# Editing a minibinder against a Streptomyces anti-sigma factor antagonist

The target is an anti-sigma factor antagonist from an unclassified Streptomyces, possibly a single domain of the protein.

Target sequence: MSSNVAQENVTDGPDGLVAVTTVTGDLDAGTAPAVYRRALQAISRSPLLVLDLAGTTFCDSSGFNALLRLRRRAEESGGHVALAGPPAQVTRLLTLTGGNVIFPVYSDVAEARAGLLSRAGT

The binder has 93 residues and meets the target mainly through its second and third helices.

Starting binder: SILIKLLKELKKALEELAKIFKSDSVEALLLFVRNYLKKHGNGSVSKEYRRIFESMYENFKKDMEENGEDENPDVKEAIELMEKVIEIFKKLD

Folding the sequences together gives this model.
Amino acid sequence: MSSNVAQENVTDGPDGLVAVTTVTGDLDAGTAPAVYRRALQAISRSPLLVLDLAGTTFCDSSGFNALLRLRRRAEESGGHVALAGPPAQVTRLLTLTGGNVIFPVYSDVAEARAGLLSRAGT
Amino acid sequence: SILIKLLKELKKALEELAKIFKSDSVEALLLFVRNYLKKHGNGSVSKEYRRIFESMYENFKKDMEENGEDENPDVKEAIELMEKVIEIFKKLD
């Protein structure tokens, strides 16, 4: 059955809160544009964004490029992107590409939210 | 090693492109190459690195074509270096 990527949710607003975009299914050339556009809408409301990757089944180089683009857009708005709960395949991709150096990674959304708020308060 | 020398040349070429273009593909490749050189300065190779690099190479070519830069000499040089790196990765598998 088709992925639920097109049904991504943005749950937080802009008043110093952290926006959350949830990814389910594959993050690849076919799905990355929709994920990027959803997350970009979230950034317009709050430049502190968590990408919840716990439901991500696969991420390839096209998906990784979308993460980098999103990071650049968040930083242009004075914010940051944190990754929550990446499964093993995504964690391995981050390690091999060096993405683990530039993206803060947390075990879940709650920790990612707290981490982003701590970075913003310093 | 020949691989490390080529990767250092590629890094320089990508750094020059980064001064001209804002490109996800260039950023991803720079991050990959810098990370590889930091971890594998002695020329170690993994099949996983080759697979990822090949995918980044394909994305770079598409990105440069979409931006109208496929005839840019600096882009052509980066492509040639990447192709040499891929051939070495294949031989070291």

The site is mostly helical and spans two stretches of the target. One runs from Ser61 to Arg72, with hydrophobic Phe64 and Leu68 beside several arginines. The other runs from Arg92 to Ile102 and includes Leu96, Thr97 and the loop residue Gly98. All structures and outcomes here are model predictions, and none comes from an experiment.

Each mutant is made from the current lead, initially the starting binder, and compared with it. Edited positions always belong to the binder.

## Alanine 28 to isoleucine

Ala28, in helix 2, rests against the target's Phe64. With isoleucine here, predicted affinity is sharply lowered. The mutant has no reliable pose, so its contacts cannot be read, though a branched side chain may simply be too bulky.

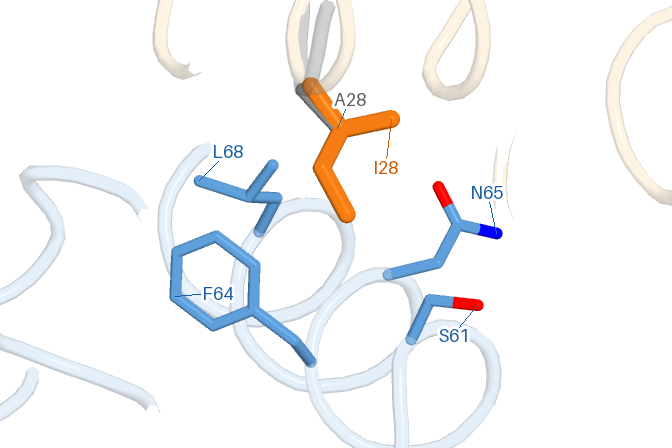
Alanine 28 to isoleucine near Ser61, Phe64, Asn65 and Leu68, with the old side chain gray, the new one orange and target residues blue. Here and below, any dashes link polar atoms that lie close in one sampled model; a bond that most other predictions lack is treated as absent in the text.

## Glutamate 27 to methionine

Glu27, in helix 2, lies against the target's Leu68 and forms salt bridges with Arg71 and Arg72. As for the methionine mutant, it is predicted to bind about as well as before. Met27 only grazes Leu68 and forms neither bridge, suggesting that those charge pairs add little.

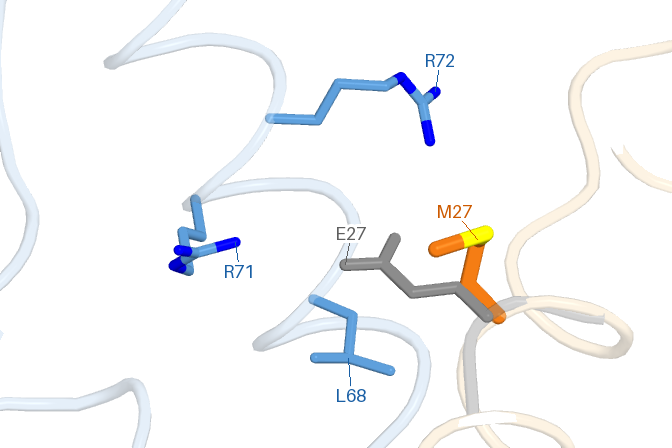
Glutamate 27 to methionine, with target Leu68, Arg71 and Arg72.

## Leucine 31 to methionine

Leu31, in helix 2, nestles among the target's Phe64, Thr97, Gly98 and Ile102. The methionine complex is predicted to be less tight than the current lead's.

Met31 keeps the same partners, and binder Asn59 gains a hydrogen bond to target Ser61. However, binder Phe32 and Met56 lose their contacts with Thr97, and the bridge from Glu27 to Arg71 breaks. Leucine's branched shape probably seats the helix better.

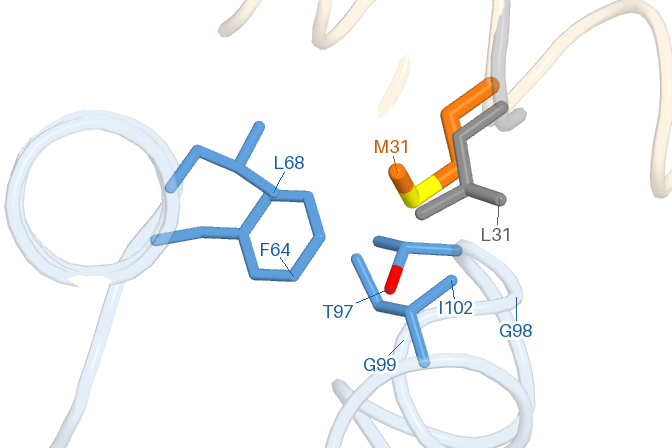
Leucine 31 to methionine, with target Phe64, Leu68, Thr97, Gly98 and Ile102.

## Aspartate 24 to phenylalanine

Asp24, in helix 2, touches the target's Asn65 and Arg69 and pairs its charge with Arg69 and Arg72. After the edit to phenylalanine, the binder is expected to bind more loosely. The ring lies against Leu68, Arg69 and Arg72, giving up Asn65 and both salt bridges. Either its bulk or the lost charge could be responsible.

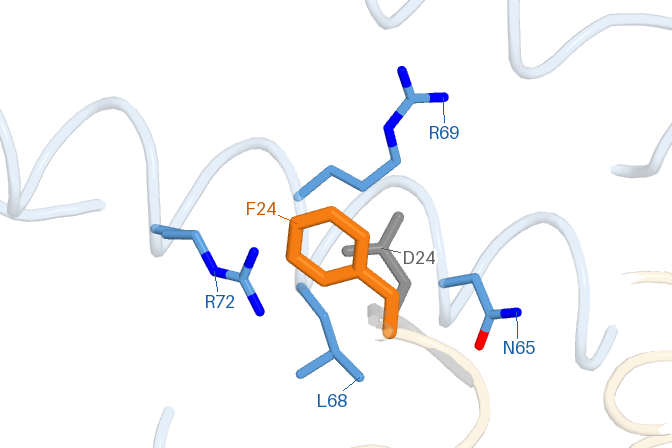
Aspartate 24 to phenylalanine, with target Asn65, Leu68, Arg69 and Arg72.

## Tyrosine 49 to histidine

Tyr49, in helix 3, leans on the target's Leu96. With histidine in its place, computed affinity moves upward, and this mutant becomes the current lead. His49 also touches Leu96. The smaller ring may fit more comfortably, but the unchanged contacts do not explain the gain.

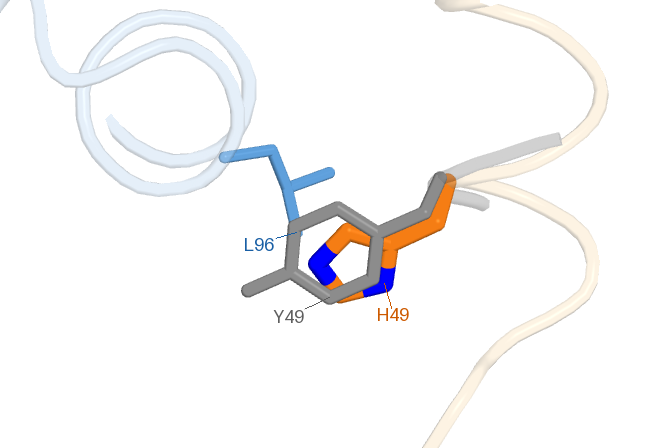
Tyrosine 49 to histidine, with target Leu96.

## Glutamate 27 to aspartate

Consider shortening Glu27, which reaches the target's Leu68, Arg71 and Arg72, to aspartate. Predicted affinity is neither raised nor lowered. Asp27 keeps only the salt bridge to Arg72. As with methionine, shedding contacts here seems to cost little, perhaps because water competes for exposed charges.

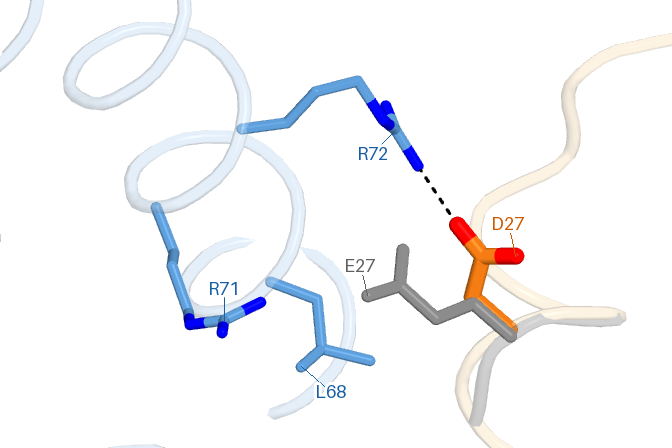
Glutamate 27 to aspartate, with target Leu68, Arg71 and Arg72.

## Alanine 28 to phenylalanine

This edit swaps the methyl group facing the target's Phe64 for an aromatic side chain. The binder ends up binding far worse in the prediction.

Phe28 reaches Ser61, Phe64, Leu68 and Thr97. Meanwhile binder Phe32 loses its backbone hydrogen bond to Thr97, and Met56 leaves both Phe64 and Thr97. The ring appears to win its contacts by displacing its neighbors.

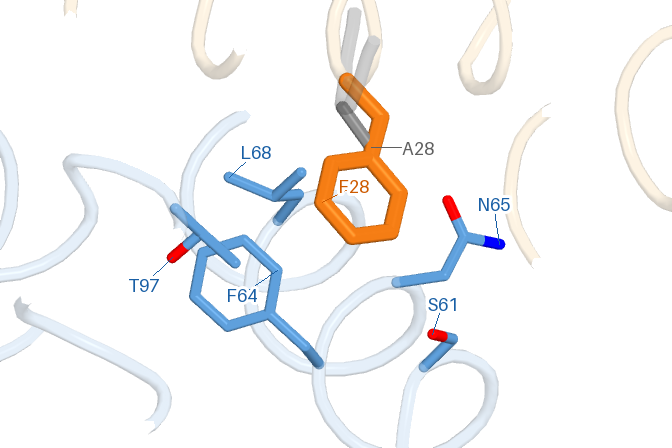
Alanine 28 to phenylalanine, with target Ser61, Phe64, Leu68 and Thr97.

## Serine 46 to tryptophan

Ser46, in helix 3, has no consistent contact with the target. The modelled complex with tryptophan here is much less tight than the current lead's. Trp46 finds no lasting partner either, so the contacts offer no explanation. So large a side chain might disturb the binder's own fold.

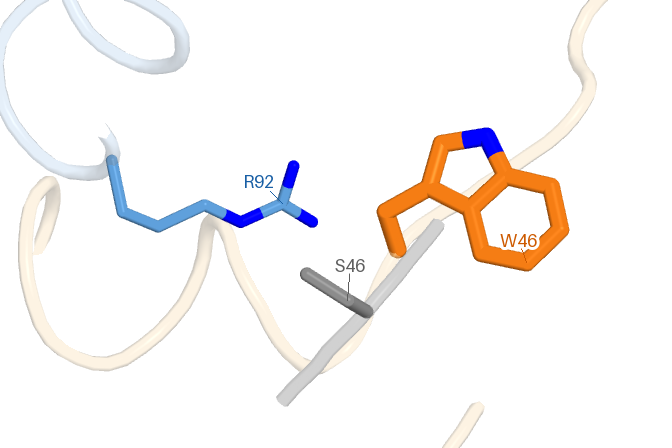
Serine 46 to tryptophan, with target Arg92.

## Glutamate 48 to arginine

Glu48, in helix 3, touches the target's Leu96 and Arg92, forming a salt bridge with the latter. After the charge reversal, the binder is predicted to bind much as before.

Arg48 only brushes Leu96. Binder Ile52 gains contact with Ser61, while Asn35 loses its hydrogen bond to Leu96 and Met56 slips off Phe64 and Thr97. The bridge to Arg92 seems dispensable.

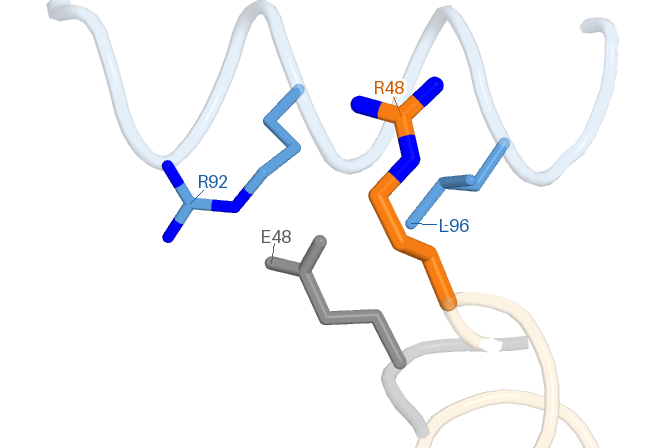
Glutamate 48 to arginine, with target Arg92 and Leu96.

## Phenylalanine 32 to valine

Phe32, in helix 2, makes a backbone-to-backbone hydrogen bond with the target's Thr97. With valine substituted, predicted affinity moves downward.

Val32 touches Thr97 without that bond. Binder Met56 gains contact with Ser61, but Asp24 loses its packing with Arg69 and its bridge to Arg72. Valine is smaller and less suited to helices, so it may shift the backbone out of bonding position.

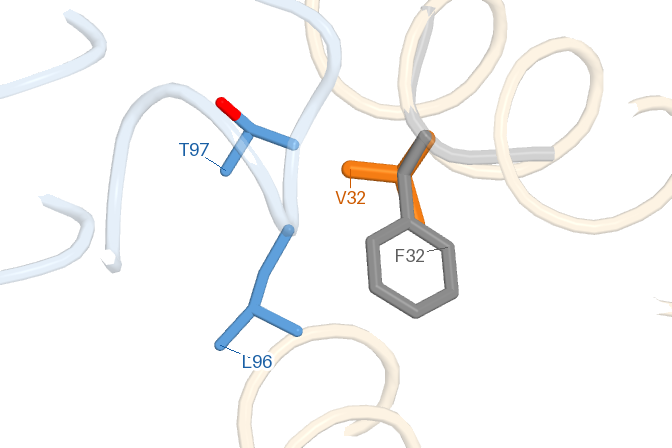
Phenylalanine 32 to valine, with target Leu96 and Thr97.

## Asparagine 59 to tyrosine

Asn59, in helix 3, sits just within reach of the target's Ser61, Ser62 and Asn65. Tyrosine lowers the predicted affinity. Its ring settles against Ser62 and Asn65, while binder Asp24 loses its bridge to Arg72. This polar patch probably offers a large aromatic group little reward.

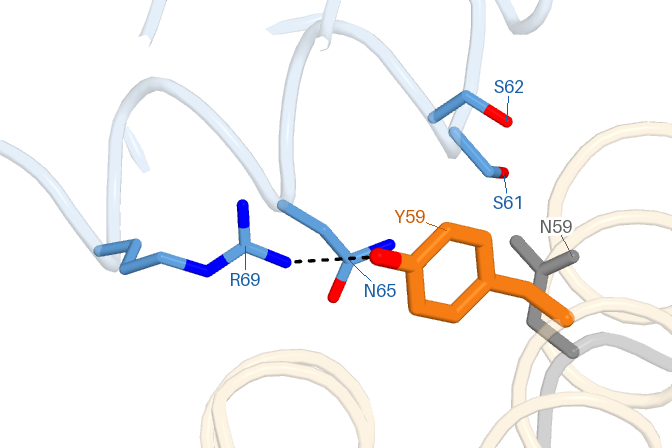
Asparagine 59 to tyrosine, with target Ser61, Ser62 and Asn65.

## Aspartate 24 to alanine

This edit trims Asp24, which contacts the target's Asn65 and bridges to Arg69 and Arg72, to a methyl side chain. The binder is predicted to end up binding better, and the mutant becomes the current lead, carrying both Ala24 and His49.

Ala24 still touches Asn65 and Arg69 but forms no salt bridges, and binder Glu48 packs less closely with Arg92. Since phenylalanine also removes the charge, its penalty now looks like a matter of size. Alanine favors helices and may fit without the cost of stripping water from a carboxylate.

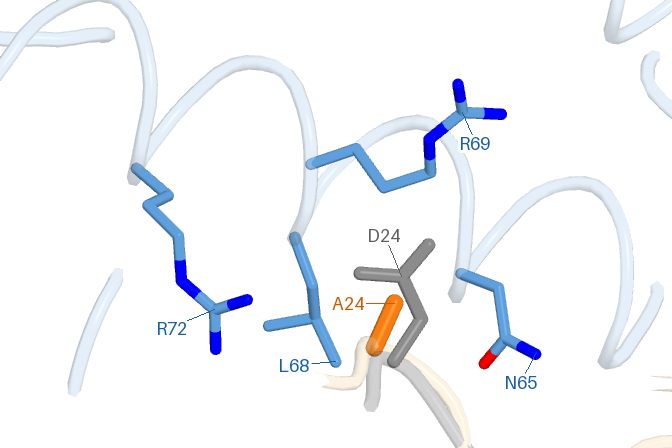
Aspartate 24 to alanine, with target Asn65, Arg69 and Arg72.

## Glutamate 48 to aspartate

In the current lead, Glu48 bridges to the target's Arg92 and touches Leu96. The aspartate complex is computed to be about as tight. Asp48 keeps both contacts and lies closer against Arg92, while binder Asn59 gains a hydrogen bond to Ser61. This position appears tolerant of either length or charge.

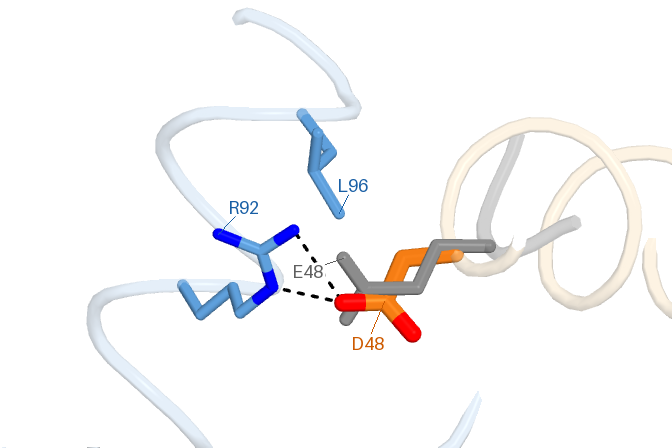
Glutamate 48 to aspartate, with target Arg92 and Leu96.

## Alanine 28 to isoleucine, with Ala24 and His49

Ala28 still faces the target's Phe64 in this background. After the edit to isoleucine, the binder is expected to bind far more loosely.

This time the contacts can be read: Ile28 touches Ser61, Phe64 and Leu68. Binder Phe32 loses its backbone bond to Thr97 and Met56 leaves Phe64, echoing phenylalanine at position 28 and again suggesting crowding.

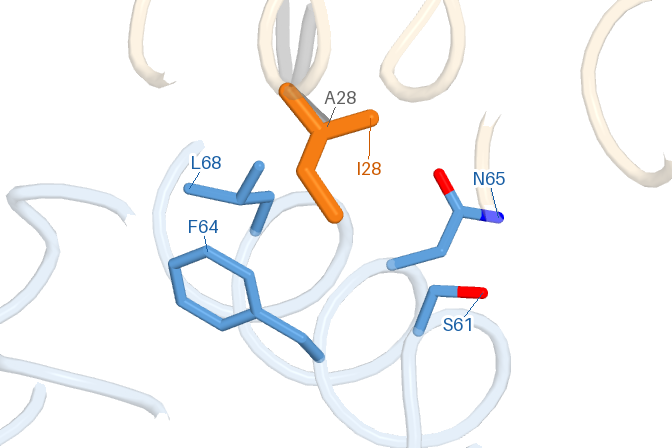
Alanine 28 to isoleucine, with target Ser61, Phe64 and Leu68.

## Asparagine 35 to proline

Asn35, in helix 2, hydrogen bonds to the backbone of the target's Thr95 and Leu96 and rests against Thr97 and Gly98. With proline here, predicted affinity falls steeply.

The binder adopts a different pose, in which Pro35 has no stable target contact. Proline cannot donate hydrogen bonds and tends to kink helices, and either effect could contribute.

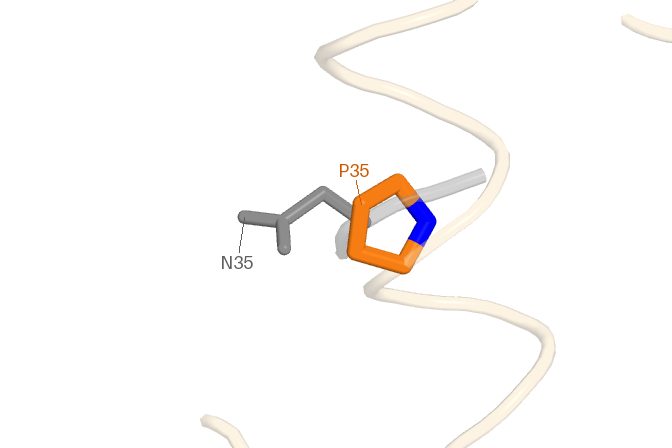
Asparagine 35 to proline, with the old binder superimposed on the new pose and no target residue near enough to draw.

## Isoleucine 52 to leucine

Ile52, in helix 3, covers the target's Leu93 and Leu96. Leucine leaves the predicted affinity essentially level.

Leu52 keeps both partners and adds Ser61 and Thr97. Binder Glu48 regains packing with Arg92 and Asn59 bonds to Ser61, but Met56 loses Phe64 and Thr97. These gains and losses may cancel.

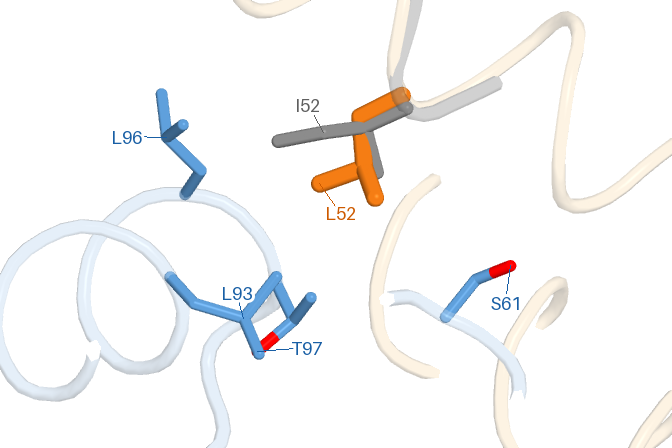
Isoleucine 52 to leucine, with target Ser61, Leu93, Leu96 and Thr97.

## Alanine 28 to asparagine

This edit puts a polar amide where Ala28 meets the target's Phe64. The binder ends up with much weaker predicted binding.

Asn28 touches Phe64 and Leu68 and hydrogen bonds to Asn65. Binder Glu48 and Asn59 gain contacts with Arg92 and Ser61 respectively, yet Met56 again leaves Phe64. Every replacement tried here is larger than alanine, so limited space is the likeliest shared cause.

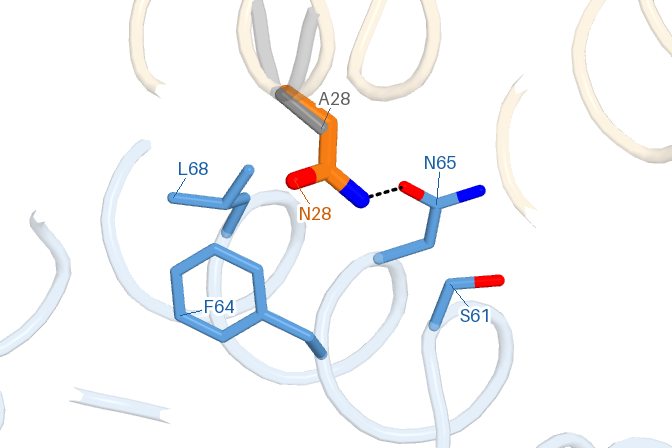
Alanine 28 to asparagine, with target Phe64, Asn65 and Leu68.

## The resulting design

The best design carries two edits, tyrosine 49 to histidine and aspartate 24 to alanine. It is predicted to bind far better than the starting binder, and its interface is modelled with confidence.

Final binder: SILIKLLKELKKALEELAKIFKSASVEALLLFVRNYLKKHGNGSVSKEHRRIFESMYENFKKDMEENGEDENPDVKEAIELMEKVIEIFKKLD

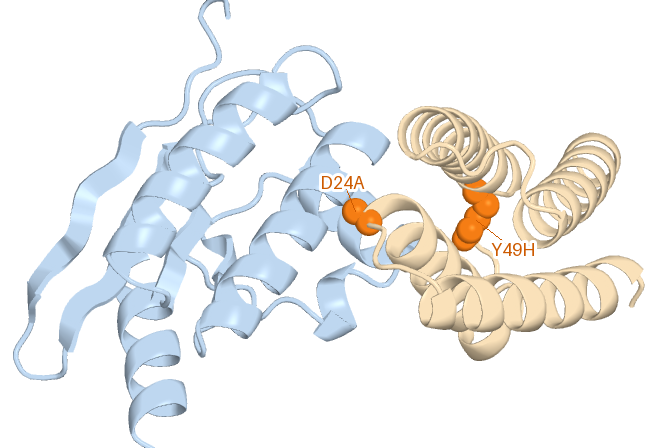
The final complex, with the target pale blue, the binder pale orange and the side chains that differ from the start as orange spheres.

## What this target wants from a binder

The predictions favor a close fit of helix 2 against the target's Phe64 and its Thr95 to Gly98 stretch. On the binder, that means tiny Ala28, branched hydrophobic Leu31, Phe32 with its backbone bond to Thr97, and Asn35 donating hydrogen bonds to the target's backbone. Small, neutral alanine is preferred at position 24, even beside arginines.

On helix 3, they favor histidine over tyrosine at position 49 and accept isoleucine or leucine at 52, against the target's Leu93 and Leu96. Binder Met56 and Ser55 also contact the target but are untested. The salt bridges from positions 27 and 48 appear optional.

The predictions argue against enlarging position 28, placing bulky aromatics at 24, 46 or 59, or introducing methionine at 31, valine at 32 or proline at 35. On this surface, a side chain that reaches more target residues is not necessarily a better fit.